Exploring substitutions in a minibinder against a PRTase associated wHTH domain-containing protein

The target is a PRTase associated wHTH domain-containing protein from an Actinomycetes bacterium.

Target sequence: MSAPSRLQALQLIAFGRHTSAAALAQATDWPEAQATDLLAELAGEGLLDESGRITDAGRAAVTGLLTAERAQTDLAALGALYERFQRTNDKLKHVVTAWQLREGEGDELIPNDHSDPDYDDEVRERLARLDASFGPVLDEMIELVPRWDVHRHRFDTALAQIDGGDDRYIASPLLDSYHTVWFELHEELMQVQAIDRLAEETHA

Starting binder sequence: MSLKKFEKALKNAEKAVDEFLKDGMSKKDKRIIRKMFKKSLKEIEESYENSNGNIDEDDLPRALKKVLFYIKDMAEVLQKRRKR

Predicted starting complex, target first:
């Protein structure tokens, strides 16, 4: 229930798919009137273009806002939460892989054609358990960085879509799927800590 | 988005996949990973065609970036599975 954040709005717009007040409000659960006012303010400052896309000035503003936020954030506490996030991240990699690949004959992995409903139900249950176990970590992250409360709404929305029968919300990169929201939260965790994702991942 | 920009973005993504598959993966695992990458590209190509090329210039690189990271994640899972 936190007030709309300028930084979070710019981040969601920069990630794509949230260029209208209705789309932004639906993604965040912000009141649409407040999302409308915020987008108008950002556009009036030159941070968004006529199509609602982030401008170079908007990207510079994000950099400045992140720098200010980092200076006021308990980075040791956030780093400890990031370690807990990374353990759940390993589990999510396996869930997404199990959704995409399954065992064929022997121990060979093959593309999942979704012909086995019991297998798919198990993978969905693994995602639900992962989400439940991550909830306390996300709560602590939100205490440190209140603007991240929108990601709880985004995870819940993806799970509701999956429960409603739209399995694209597990991992599709073209939707606000569970994996997309996770990827974007991961990007923000690294941004606040000034960690380069590519450098981190290439040392694994 | 122009067809040329779309094709360039796809070519860059293919190069990135080839680059991280260079080291330490079996021929079988590389084939599976490339197959899954092609499947993801087909989904993106279909989305582009269904929009009559009206995909935002910035959305395609972002979607491809997400595909590359989950393909890399999948490759890592495959490598761990072989060690067990």
């Amino acid at each position: 229930m936190s007030a709309p954040s300028r930084l979070q709005a710019l981040q969601l717009i920069a990630f794509g798919r949230h260029t209208s007040a209705a789309a932004l409000a639906q993604a965040t659960d912000w009141p649409e009137a407040q999302a409308t006012d915020l987008l108008a303010e950002l556009a009036g400052e030159g941070l968004l273009d006529e199509s609602g896309r982030i401008t170079d000035a908007g990207r510079a503003a994000v950099t400045g806002l992140l720098t200010a936020e980092r200076a006021q954030t308990d980075l040791a506490a956030l780093g400890a939460l990031y370690e807990r996030f990374q353990r759940t991240n390993d589990k999510l990699k396996h869930v997404v892989t199990a959704w995409q690949l399954r065992e064929g004959e022997g121990d060979e992995l093959i593309p999942n054609d979704h012909s086995d409903p019991d297998y798919d139900d198990e993978v969905r249950e693994r995602l639900a358990r992962l989400d439940a176990s991550f909830g306390p970590v996300l709560d602590e992250m939100i205490e440190l960085v209140p603007r991240w409360d929108v990601h709880r709404h985004r995870f819940d929305t993806a799970l509701a879509q999956i429960d409603g029968g739209d399995d694209r919300y597990i991992a599709s990169p073209l939707l606000d799927s569970y994996h997309t929201v996770w990827f974007e939260l991961h990007e923000e965790l690294m941004q606040v800590q000034a960690i380069d994702r590519l450098a981190e991942e290439t040392h694994a | 988005m122009s067809l040329k920009k779309f094709e360039k973005a796809l070519k860059n993504a293919e190069k990135a996949v080839d680059e991280f598959l260079k080291d330490g993966m079996s021929k079988k695992d590389k084939r599976i990973i490339r197959k899954m990458f092609k499947k993801s590209l087909k989904e993106i190509e279909e989305s582009y065609e269904n929009s009559n090329g009206n995909i935002d210039e910035d959305d395609l690189p972002r979607a491809l970036k997400k595909v590359l990271f989950y393909i890399k994640d999948m490759a890592e899972v495959l490598q761990k599975r072989r060690k067990r």

All structures and binding outcomes here are computed predictions, and none has been checked by experiment.

1. Q: Is the mutant with K28→R in the binder's second helix and V67→K in its third predicted to strengthen or weaken binding? A: It is predicted to weaken it greatly. In the parent sequence, the best design so far, K28 grazes target E108 and V67 rests against target P173. The mutant cannot be placed reliably on the target. A charge forced into the nonpolar contact at position 67 is a plausible cause, though neither substitution is tested alone. Both are dropped.

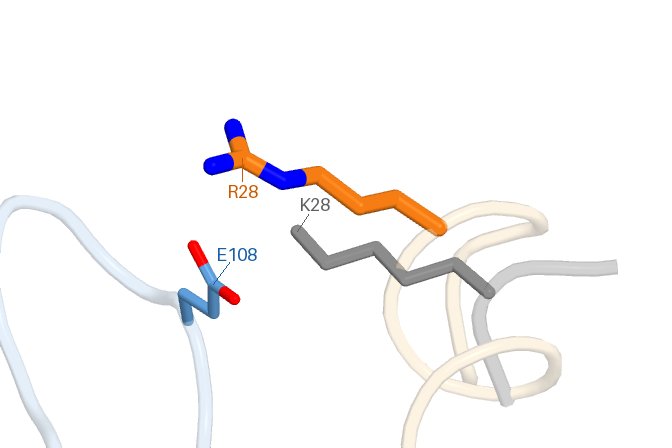
Binder substitution K28→R near target E108, with the mutant laid onto the parent's pose, the old side chain gray, the new one orange and the target blue. These views use one predicted model apiece and draw its polar contacts as dashes; the text follows the consensus of the predictions, so the two can differ.

2. Q: Does D73→K, in the third helix, reduce predicted binding? A: Yes, it reduces it sharply. Binder D73 forms a salt bridge with target K93, and with lysine in its place no dependable pose emerges. Reversing the charge probably turns an attraction into repulsion between two lysines. D73 stays.

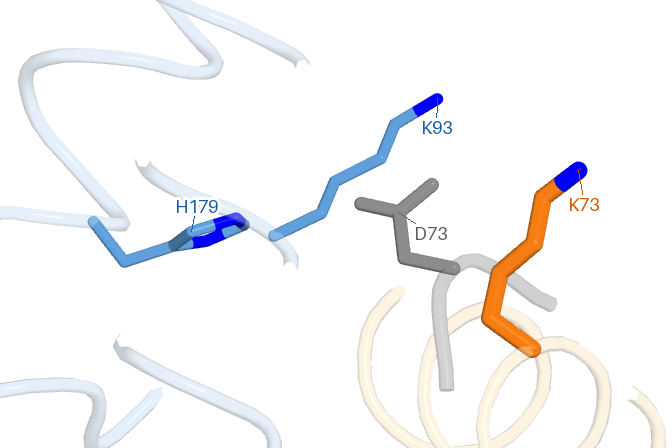
Binder substitution D73→K with target K93 and H179.

3. Q: What is the predicted verdict on D56→N, in the loop before the third helix, together with R62→Q within that helix? A: Favorable, with stronger modelled binding. Binder D56 has a salt bridge to target R53, which N56 replaces with a hydrogen bond. R62 lies against target A14 and F15 and hydrogen-bonds to the A14 backbone, whereas Q62 only brushes them. Elsewhere, binder I44 and A63 gain contact with target P173, and binder I55 with target L174, so better nonpolar packing may outweigh the losses. Both substitutions enter the parent sequence.

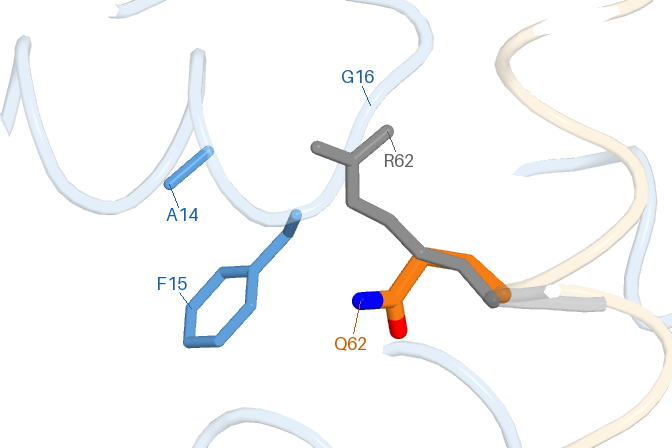
Binder substitution R62→Q beside target A14, F15 and G16.

4. Q: With R81→H near the end of the third helix, would the binder be expected to hold the target more firmly? A: No, about as firmly as before. Histidine loses the salt bridge to target E103 but keeps the hydrogen bond to the backbone of target D107 and the contact with target L109. This suggests that the salt bridge is dispensable while the other interactions survive. The parent sequence keeps R81.

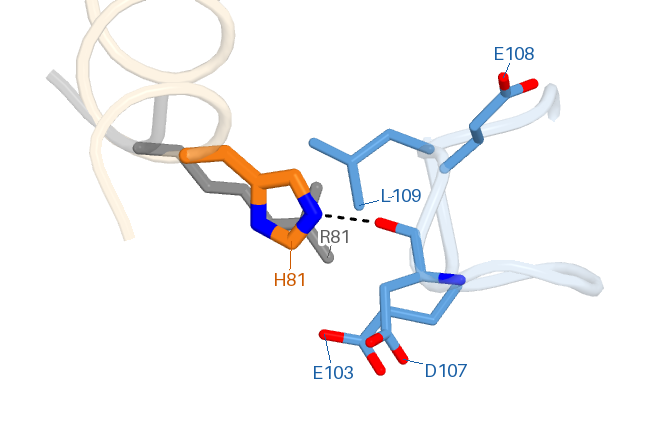
Binder substitution R81→H among target E103, D107, E108 and L109.

5. Q: Are K39→M in the second helix and N52→G in the following loop predicted to strengthen or weaken binding? A: Neither, as predicted binding stays about the same. K39 only skims target Q100, while M39 and both versions of position 52 have no lasting contact. Binder E43 and Q62 gain contacts as I44, I55 and A63 lose some, shifts that may offset each other. Neither substitution is kept.

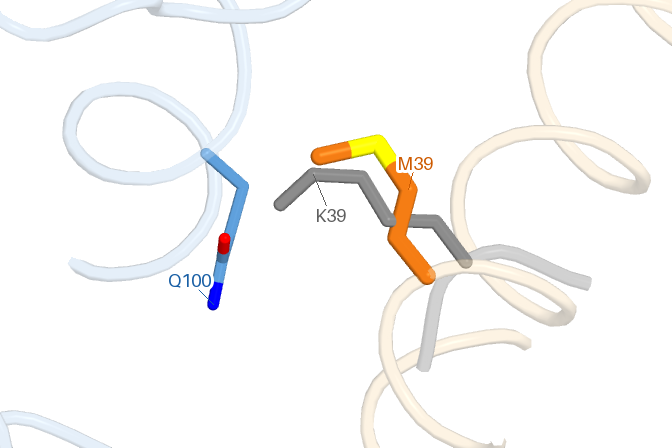
Binder substitution K39→M near target Q100.

6. Q: Does combining I32→T in the second helix with M74→L, R81→Q and R82→D in the third reduce predicted binding? A: Yes, by a large margin. T32 still meets target L101, and position 82 has no steady partner either way. However, L74 touches target T97 instead of Q100 and L101, and Q81 loses arginine's links to target E103 and D107, hardly reaching L109. Positions 74 and 81 are the likeliest causes, but their effects cannot be separated. The parent sequence is unchanged.

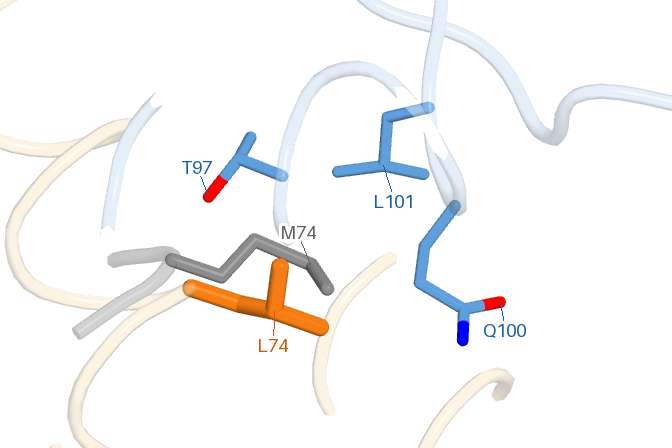
Binder substitution M74→L with target T97, Q100 and L101.

7. Q: What is the computed verdict on I32→T paired with Y70→W in the third helix? A: Indifferent, with no real change in predicted binding. Threonine again preserves the contact with target L101, and the larger ring at position 70 lies on target V96 and Q100, where tyrosine meets target H179. Both positions seem tolerant, unless their effects cancel, which makes I32→T a less likely cause of the previous loss. Neither is carried forward.

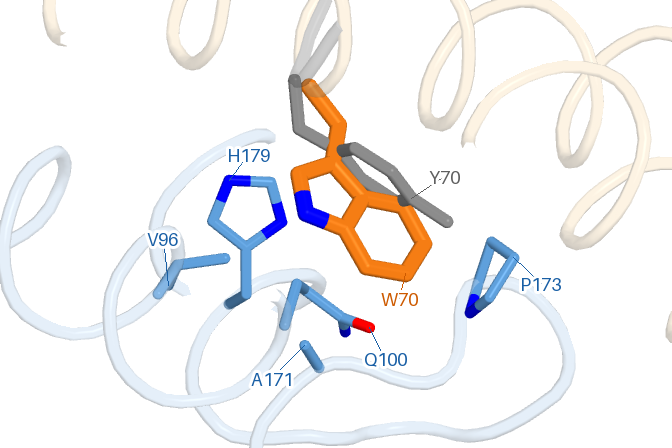
Binder substitution Y70→W with target V96, Q100, A171, P173 and H179.

8. Q: Given S47→N in the second helix and F69→H in the third, would the modelled binder grip more firmly? A: No, its predicted grip is much the same. N47 settles against target L174, which serine scarcely reaches, and H69 keeps phenylalanine's contact with target F183. Histidine's flat ring may be an adequate stand-in there. The parent sequence retains S47 and F69.

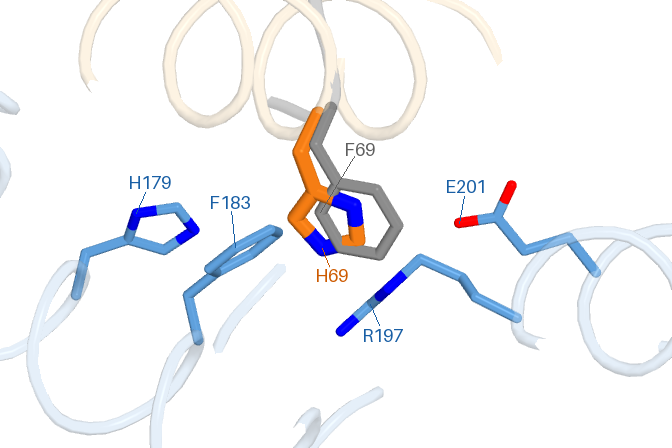
Binder substitution F69→H with target H179, F183, R197 and E201.

9. Q: Is the mutant with N56→Q and M74→F predicted to strengthen or weaken binding? A: It is predicted to weaken it greatly. In the loop, Q56 preserves the hydrogen bond to target R53. F74 keeps target L101 but trades Q100 for T97, while binder K35 and M36 lose target P111 and binder I44 loses target P173. Some contacts form elsewhere, apparently without compensating. Flexible, unbranched methionine may fit this site better than a rigid ring or branched leucine, although neither replacement is tested alone. Both substitutions are discarded.

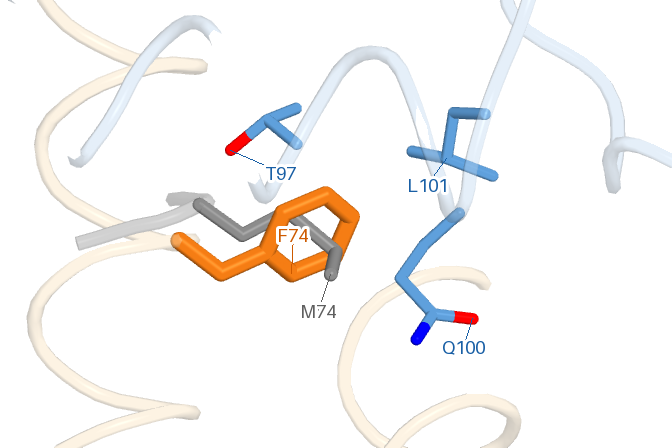
Binder substitution M74→F beside target T97, Q100 and L101.

10. Q: Do K35→R and I44→F in the second helix, I55→L in the loop and R81→Y reduce predicted binding? A: Yes, they reduce it severely. R35 stays on target P111, but position 44 moves from target P173 to L174, and position 55 from target L174 to R17. Y81 touches target L109 and hydrogen-bonds to E103, losing the salt bridge and the bond to the D107 backbone. Binder A63 also leaves target P173 and L174. Disturbed packing on that target loop or the lost backbone bond could be responsible. None is kept.

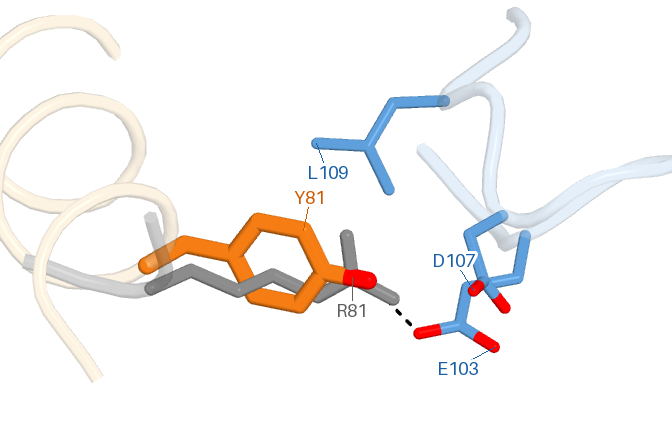
Binder substitution R81→Y with target E103, D107 and L109.

11. Q: What is the predicted verdict on V77→T in the third helix? A: Unfavorable, with weaker modelled binding. V77 nestles against target H94 and T97, whereas threonine retains only T97. The two side chains are nearly the same shape, with a hydroxyl replacing a methyl group, so this site appears to prefer a nonpolar surface. V77 stays.

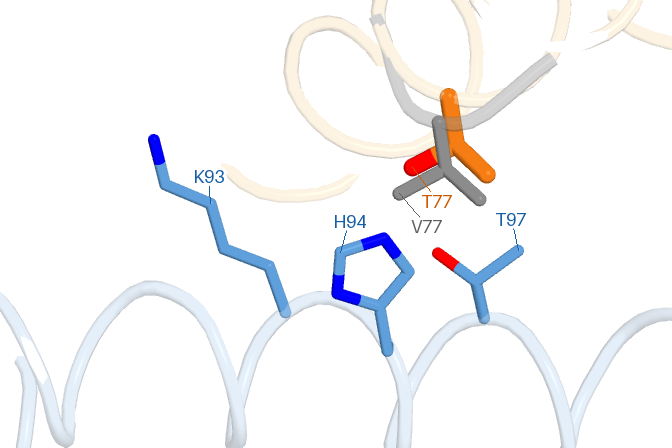
Binder substitution V77→T with target K93, H94 and T97.

12. Q: If the third helix carried D58→L, Q62→L, K66→S and R81→N, would the binder be expected to hold on more firmly? A: No, far less firmly. L62 lies against target F15, but L58 gives up the salt bridge to target R53. K66 spans target P173, T180, F183 and E184, and the small S66 reaches only P173. N81 loses the links to target E103 and D107 and just grazes L109. The damage may be spread over several sites, and the parent sequence stands.

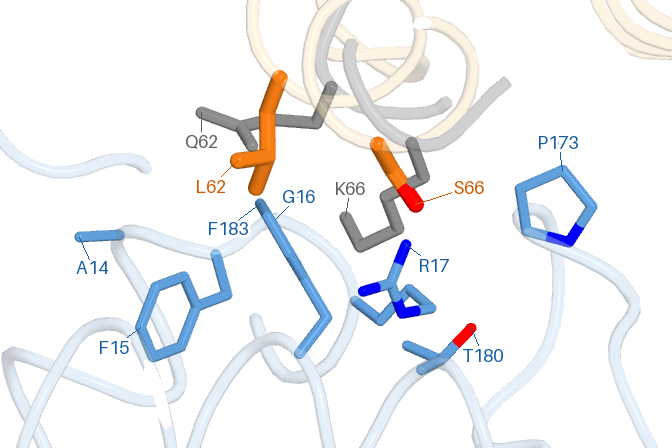
Binder substitutions K66→S and Q62→L with target residues including F15, P173, T180 and F183.

13. Q: Does K66→L alone reduce predicted binding? A: No, it increases it. Binder K66 forms a salt bridge with target E184 but also sits close to the positive charge of target R17. Leucine gives up the bridge and removes that like-charge pairing while still covering target P173, T180 and F183. The useful part of lysine therefore seems to be its hydrocarbon stem, which leucine can replace and serine cannot. L66 joins the parent sequence.

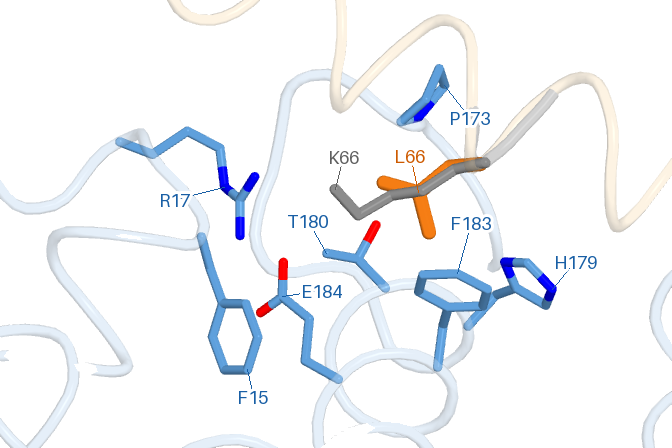
Binder substitution K66→L with target residues including R17, P173, T180, F183 and E184.

14. Q: Are L60→W, Y70→H, M74→Y and V77→S, all in the third helix, predicted to strengthen or weaken binding? A: They are predicted to weaken it greatly. W60 gains packing on target L174 and H70 hydrogen-bonds to target T97, but Y74 leaves target Q100 and L101 for T97, and S77 loses valine's hold on target K93, H94 and T97. The binder shifts, its K35 and K39 finding new partners as K28 leaves target E108 and I32 leaves target L101. Earlier mutants point to positions 74 and 77 as likely contributors. None is adopted.

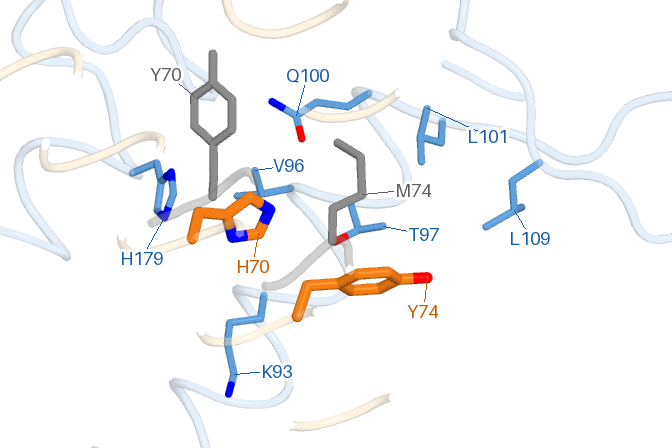
Binder substitutions Y70→H and M74→Y with target residues including K93, V96, T97, Q100, L101 and H179.

15. Q: What is the computed verdict on I32→L and K39→M in the second helix, I55→M in the loop and D59→E in the third helix? A: Favorable, with stronger predicted binding. L32 keeps target L101 and also reaches L109 and P111. M39 has no steady contact, M55 loosens from target L174, and E59 stays on target G16 and R17 but loses a bond to the R17 backbone and a salt bridge to target R53. Meanwhile, binder E43 engages target S172 and L174, and binder N56 leans on R53. Broader nonpolar packing at position 32 is a plausible explanation, though no mutant isolates it. All four enter the parent sequence.

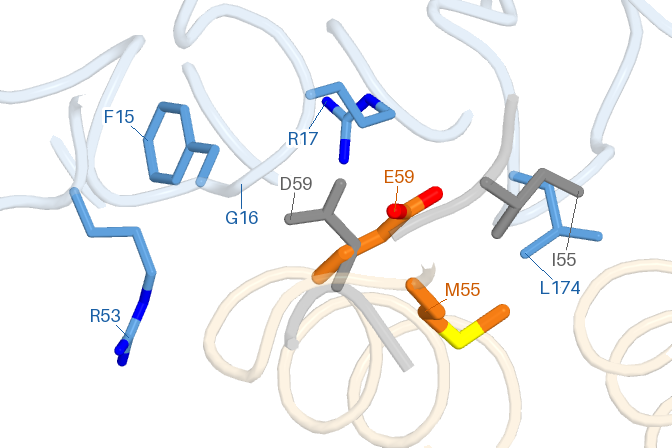
Binder substitutions D59→E and I55→M with target F15, G16, R17, R53 and L174.

16. Q: With Y70→L, would the binder be expected to hold the target more firmly? A: No, about as firmly as before. Leucine touches target V96, Q100 and H179 just as tyrosine does. Together with the tryptophan mutant, this suggests that nonpolar bulk matters more here than a particular ring or hydroxyl. The parent sequence keeps Y70.

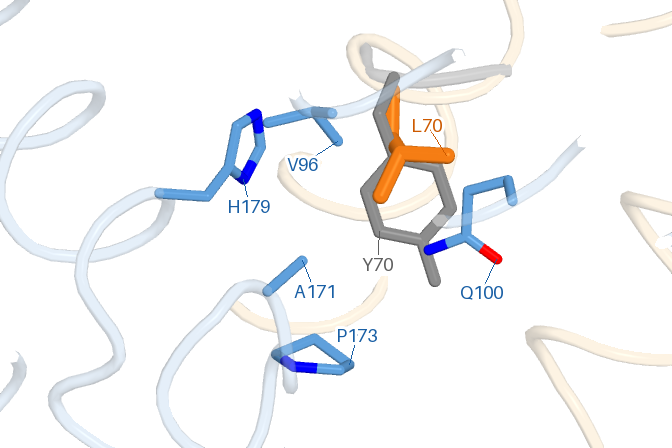
Binder substitution Y70→L with target V96, Q100, A171, P173 and H179.

The best design is mutant 15, which differs from the start by I32→L, K39→M, I55→M, D56→N, D59→E, R62→Q and K66→L. It is predicted to bind far better than the starting binder, and its interface is modelled with confidence.

Final binder sequence: MSLKKFEKALKNAEKAVDEFLKDGMSKKDKRLIRKMFKMSLKEIEESYENSNGNMNEDELPQALKLVLFYIKDMAEVLQKRRKR

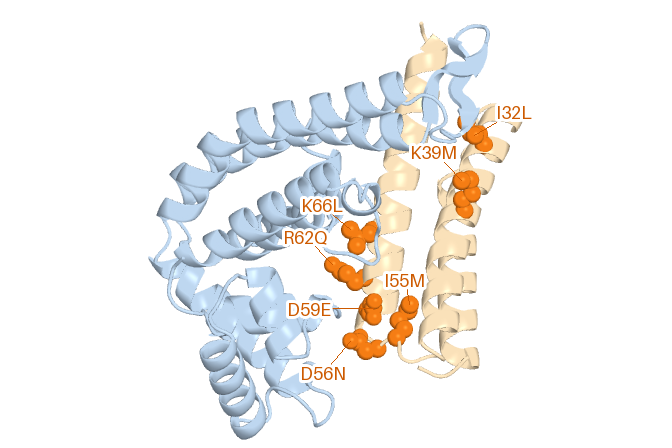
The whole final complex, with the target pale blue, the binder pale orange and the side chains that differ from the start as orange spheres.

The predictions favor a binder whose third helix presents a largely nonpolar face. Leucine suits position 66, against target P173, T180 and F183, with A63 and V67 also meeting P173. Valine suits position 77, against target H94 and T97. Methionine appears best at 74, across target Q100 and L101, since every mutant replacing it fares far worse, though always with other substitutions present. From the second helix, L32 and M36 extend the packing over target L101 and P111. Positions 69 and 70 look more forgiving, accepting histidine at 69 and leucine or tryptophan at 70.

Around this face, the predictions favor complementary polar groups, most clearly an acidic residue at binder position 73 opposite target K93. Binder D58 pairs with target R53, and position 81 does well with arginine or histidine, which both touch target L109 and bond to the D107 backbone. The predictions argue against a positive charge at 73 and probably at 67, against small polar residues at 77, and, less certainly, against branched or aromatic replacements at 74. They also suggest that a salt bridge can be worth giving up when, as at position 66, the charged residue lies on a largely nonpolar patch beside a like charge.